Substitutions in a nanobody modelled against a BolA family regulator

An arginine on a helix of the target, a BolA family transcriptional regulator from Nitrobacter sp. 62-13, offers the starting nanobody a charge, hydrogen-bond donors and a long stem to lean on. Every structure and outcome described here is a computed prediction, untested by experiment.

Target sequence: MSSHPTDFQGSVIDALREAIEQQIDNSQARVDGGGGHFNIDVTSPVFAGMSTLERQRLVYGAIAHLMRGDRPPVHAVDSLKTRTPAAS

Starting nanobody: QVQLQESGGGSVQAGGSLRLSCVASGSLDDDDFVDWYRQAPGKQRELVAGIFSDPITFYGDFVKGRFTISRDNAKNTVYLQMDSLKPEDTAVYYCAAGDISSLYGRPAYWGHGTQVTVSS

Numbering runs sequentially along each chain, without an antibody scheme. The arginine, target R57, meets binder F33, D35 and G105, while CDR2 covers target L53, Y60, G61, A64 and M67. Each candidate makes substitutions in the incumbent, the best nanobody so far, and is compared with it.

The first candidate combines F33V, I56V and T57A. Binder F33 rests on target R57, I56 lies against target Y60, A64 and M67, and T57 has no lasting partner. The candidate outperforms the start in silico and becomes the incumbent. V33 only grazes the arginine, V56 keeps the same neighbours and A57 stays free. Smaller side chains evidently suffice, though none can be credited individually.

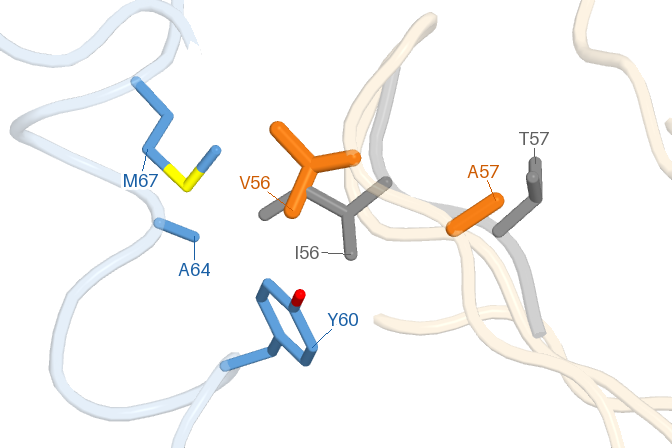
I56V and T57A near target Y60, A64 and M67, with old side chains gray, new ones orange and target residues blue. Throughout, dashed lines are the polar contacts of just the one model drawn; the text goes by what most predictions agree on, which may be fewer bonds.

S53I, I100Y and L103I alter a serine brushing target R68, an isoleucine brushing target Q23 and G61, and a leucine against target L58. Predicted binding is much weaker. No reliable pose emerges, perhaps because tyrosine is too bulky beside the helix.

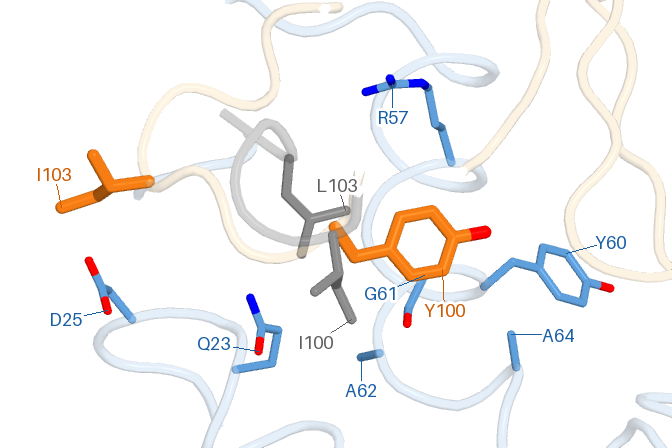
I100Y and L103I laid onto the incumbent's pose, near target Q23, R57 and G61.

D30S, Y59W and Y104E come next. Binder D30 forms a salt bridge and backbone hydrogen bond with target R68, Y59 skims target L53 and Q56, and Y104 touches target V46 and L58 while hydrogen-bonding to the Q23 backbone. The predicted effect is strongly negative. The complex is unresolved; losing the bridge or placing an acid near target D25 could be responsible.

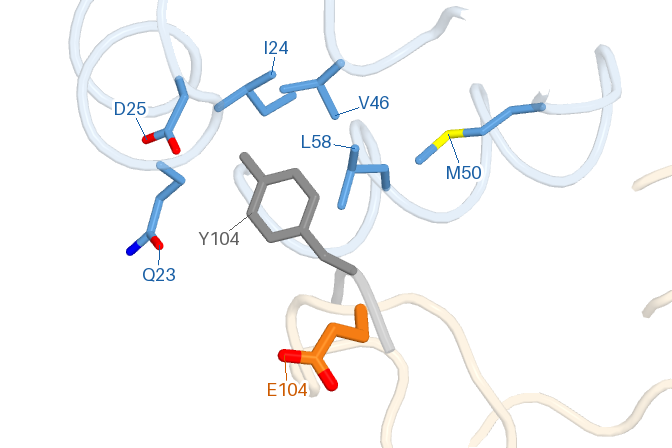
Y104E beside target Q23, D25, V46 and L58.

D35Q, F58E and L103D replace the salt bridge partner of target R57, a ring against target L53 and R57, and the leucine on target L58. This set is predicted to be highly deleterious. It yields no dependable pose, plausibly because an ion pair disappears while charges enter nonpolar contacts.

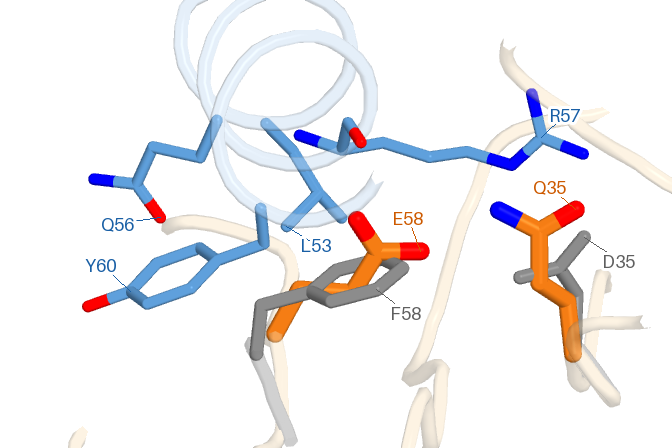
F58E and D35Q laid onto the incumbent's pose, near target L53, R57 and Y60.

F52H, S53N and F58P change the ring covering target Y60, G61 and A64, the serine near target R68, and the ring on target L53 and R57. The candidate underperforms badly in silico. Its placement is uncertain: both phenyl rings are gone, and proline may distort the strand.

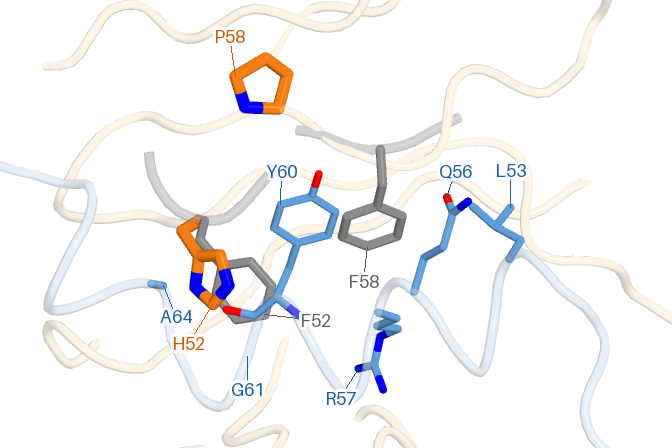
F58P and F52H laid onto the incumbent's pose, near target L53, R57, Y60 and A64.

Another candidate carries D31N, G98A, S101L and Y104R. Binder D31 pairs with target R68, G98 and S101 lack steady contacts, and Y104 meets target Q23, V46 and L58. Predicted binding is stronger, and all four substitutions are kept. R104 lies along target V46 and M50, while A98 and L101 graze target R57 and Q23, respectively. N31 loses the salt bridge and D30 its close fit against R68. The arginine may suit the nearby acidic target D25, but the contacts do not clearly explain the gain.

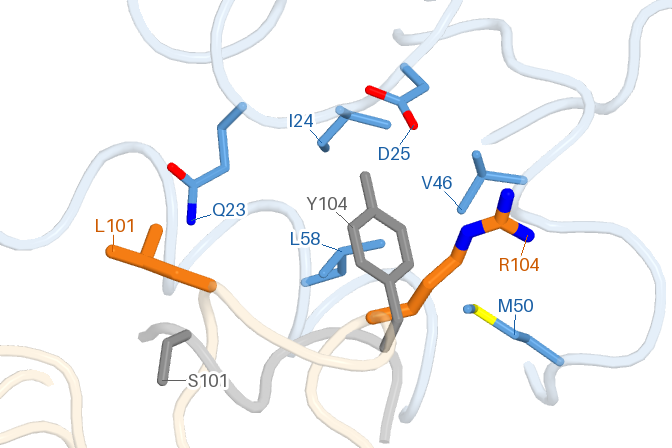
Y104R and S101L near target Q23, D25, V46 and M50.

I100T alone changes a residue now resting on target L58. Its predicted effect is sharply negative. No pose is established, suggesting that the shorter, polar threonine poorly replaces a hydrocarbon contact.

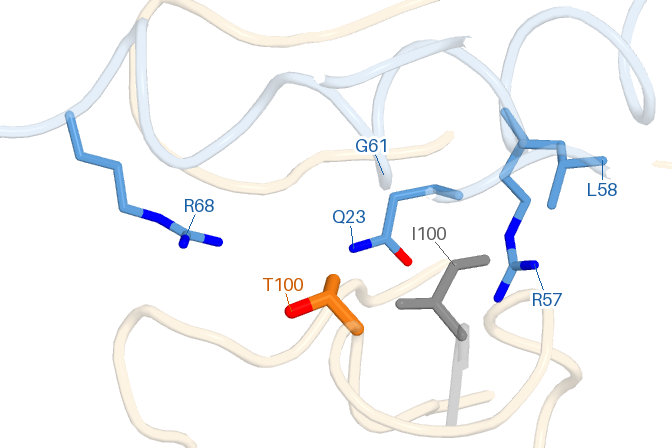
I100T near target R57, L58 and G61.

F52H returns with Y59R and P107W. Binder F52 covers target Y60, G61 and A64, while Y59 and P107 lightly touch target L53 and R57, respectively. The candidate falls far below the incumbent in silico. Docking is unreliable, as in the earlier H52 variant, which hints that this patch dislikes a polar ring without proving it.

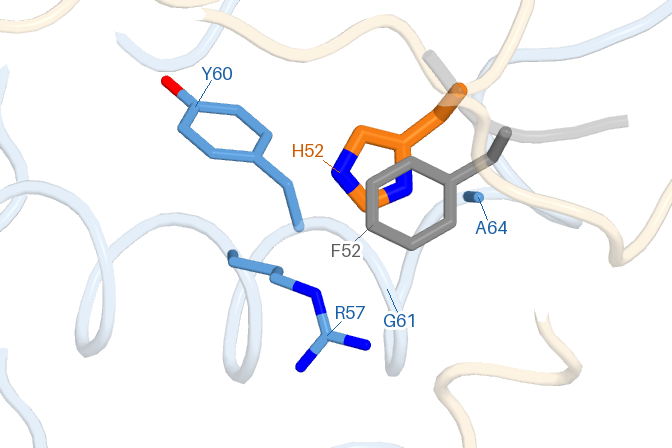
F52H facing target Y60, G61 and A64.

F58L removes the ring lying across target L53, R57 and Y60. Predicted binding is far weaker. Leucine retains those neighbours and adds target Q56, but binder F52 loses target A64. The flat ring may position CDR2 in a way that hydrophobicity alone cannot.

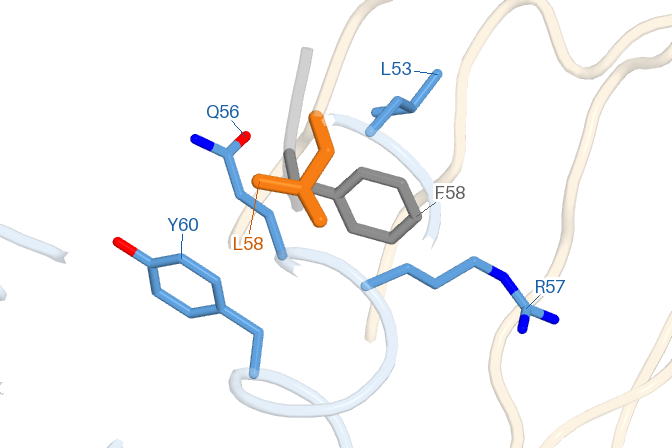
F58L among target L53, Q56, R57 and Y60.

G105T adds a side chain where the binder backbone hydrogen-bonds to target R57. It is predicted to be severely deleterious. The nanobody finds no settled position, possibly because that bond needs glycine's small size or conformational freedom.

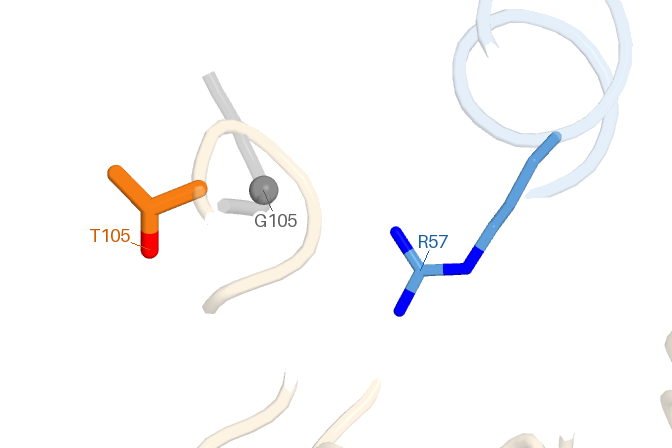
G105T beside target R57.

V33D places an acid where valine grazes target R57. The candidate underperforms greatly in silico. Despite the complementary charge, no credible pose results; a second carboxylate beside binder D35 may be costly to bury.

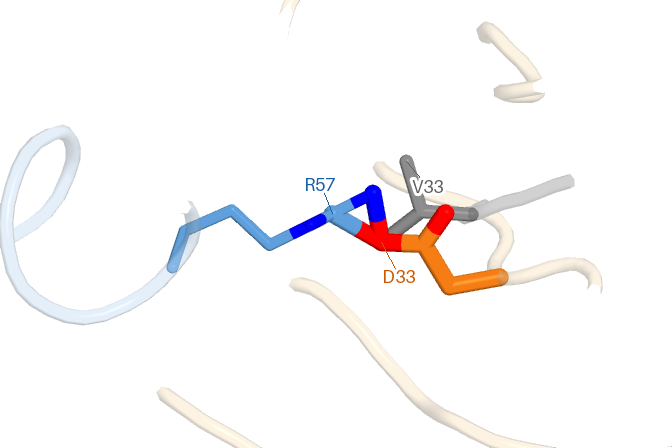
V33D beside target R57.

Y59M exchanges a tyrosine in slight contact with target L53. The substitution is predicted to be beneficial and joins the incumbent. Methionine touches L53 just as lightly, so the contacts leave the improvement unexplained.

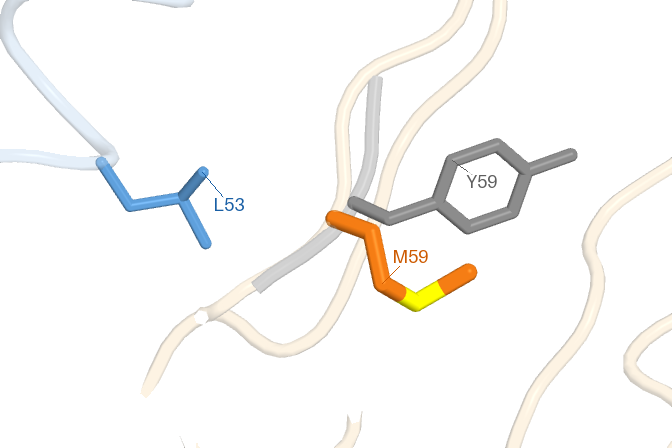
Y59M beside target L53.

V33S, L101I, R104S and G105L are applied together. Binder V33 and L101 skim target R57 and Q23, respectively, R104 rests on target V46, and G105 bonds to R57. Predicted binding drops steeply. S33 and I101 keep their light contacts, but S104 disengages, L105 trades the hydrogen bond for contact with target M50, and V56 leaves target A64. Although binder L103 gains target Q23, the new contacts apparently cannot repay the losses.

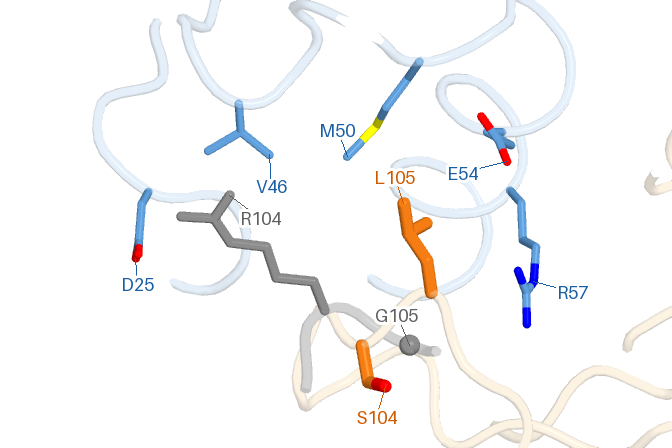
R104S and G105L near target V46, M50 and R57.

F52K, F58V, L101F and G105K replace both rings flanking target Y60, the leucine near target Q23 and the glycine bonded to target R57. The predicted effect is heavily negative. There is no trustworthy pose; lost aromatic surface and lysines near target arginines are both plausible causes.

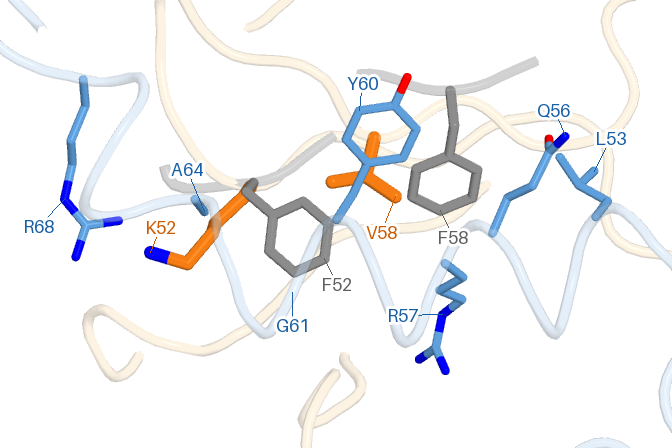
F52K and F58V laid onto the incumbent's pose, near target L53, R57, Y60 and A64.

With D54S, I100T and L101R, the residues replaced are an unengaged aspartate, an isoleucine now against target R57, L58 and G61, and the leucine grazing target Q23. The candidate underperforms in silico. S54 reaches target R68, R101 still grazes Q23, and T100 keeps G61 and gains a backbone hydrogen bond with Q23. However, T100 loses R57 and L58, and binder V56 loses target A64, so polar gains seem not to replace nonpolar contact.

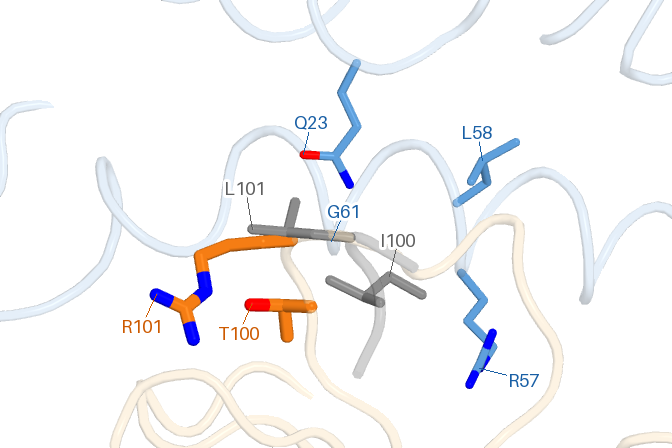
I100T and L101R near target Q23, R57, L58 and G61.

D30Y, S53D, I100T and R104L alter two neighbours of target R68, the same isoleucine, and the arginine on target V46. Predicted binding is weaker. Y30 touches R68 without the former backbone hydrogen bond, D53 only brushes it, T100 has no steady partner, and L104 merely skims target L58. Binder V56 again leaves target A64, suggesting a generally looser fit.

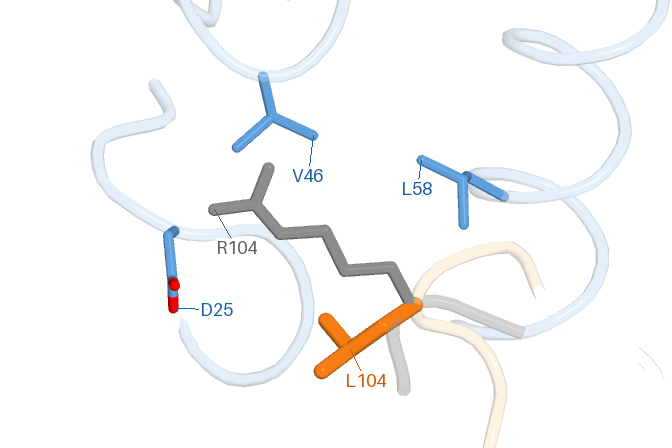
R104L near target D25, V46 and L58.

F58L is retried with M59 present, again removing the ring on target L53, R57 and Y60. It is predicted to be deleterious, though less so than before. Leucine gains target Q56 but loses L53. Binder F52 gains target R57, yet both F52 and V56 lose target A64, and R104 loses target V46, supporting a role for the ring in seating the interface.

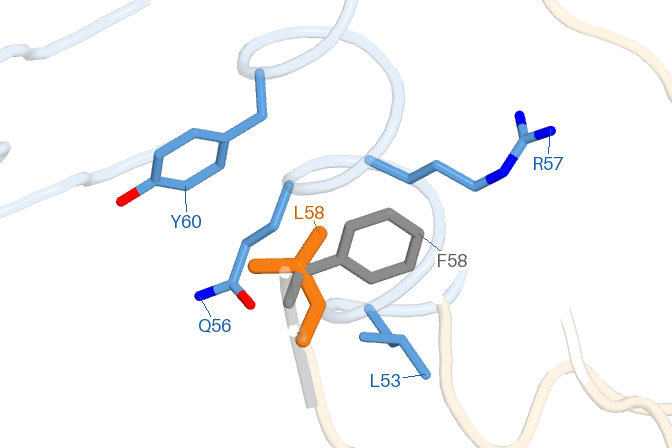
F58L among target L53, Q56, R57 and Y60.

P55G, M59Y and I100T change light contacts with target M67 and L53, together with the isoleucine on target R57, L58 and G61. The predicted effect is strongly negative. No firm pose appears. Two substitutions were already individually unfavorable in silico, so the glycine's contribution is unknown.

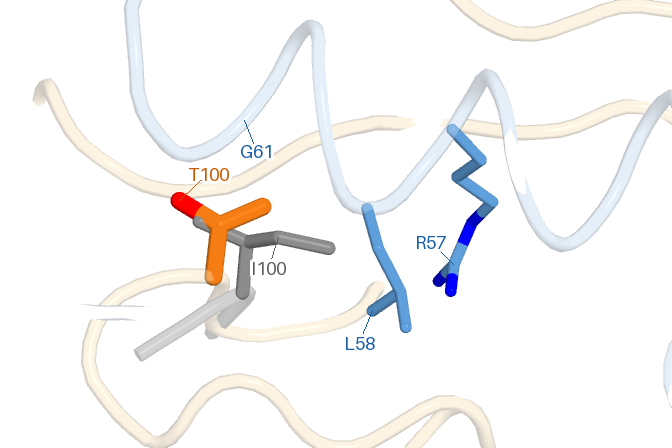
I100T laid onto the incumbent's pose, near target R57, L58 and G61.

The best design overall is the Y59M candidate, which also carries D31N, F33V, I56V, T57A, G98A, S101L and Y104R. It greatly outperforms the start in silico, with a confidently modelled interface.

Final nanobody: QVQLQESGGGSVQAGGSLRLSCVASGSLDDNDVVDWYRQAPGKQRELVAGIFSDPVAFMGDFVKGRFTISRDNAKNTVYLQMDSLKPEDTAVYYCAAADILSLRGRPAYWGHGTQVTVSS

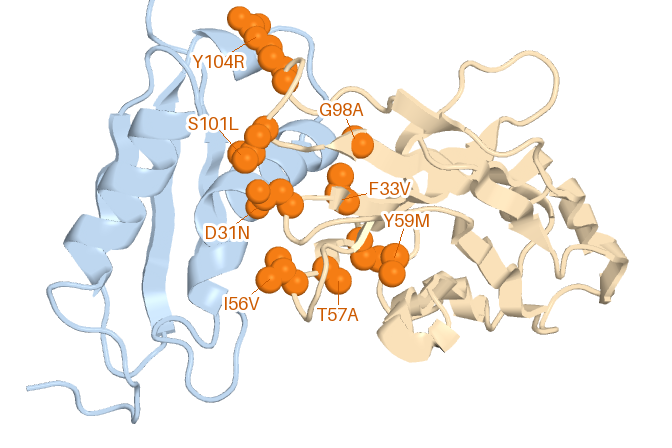
The final complex, with the target pale blue, the binder pale orange and side chains differing from the start as orange spheres.

The predictions favor a binder that surrounds target R57 with a salt bridge from D35, a backbone hydrogen bond from G105, and nonpolar contact from F58 and I100. Single substitutions support phenylalanine at binder position 58, isoleucine at 100 and glycine at 105, as well as methionine over tyrosine at 59. With less direct evidence, they favor the nonpolar ring of F52 over target Y60, G61 and A64, and a modest aliphatic residue at 56 against target A64 and M67. At the margins, binder L47 meets target L53 and E54, D30 holds target R68, and the long side chain of R104 reaches target V46. They disfavor an extra acid at binder position 33, a side chain at 105, polar replacements at 52 or 100, and giving up the ring at 58, even for another hydrophobic residue.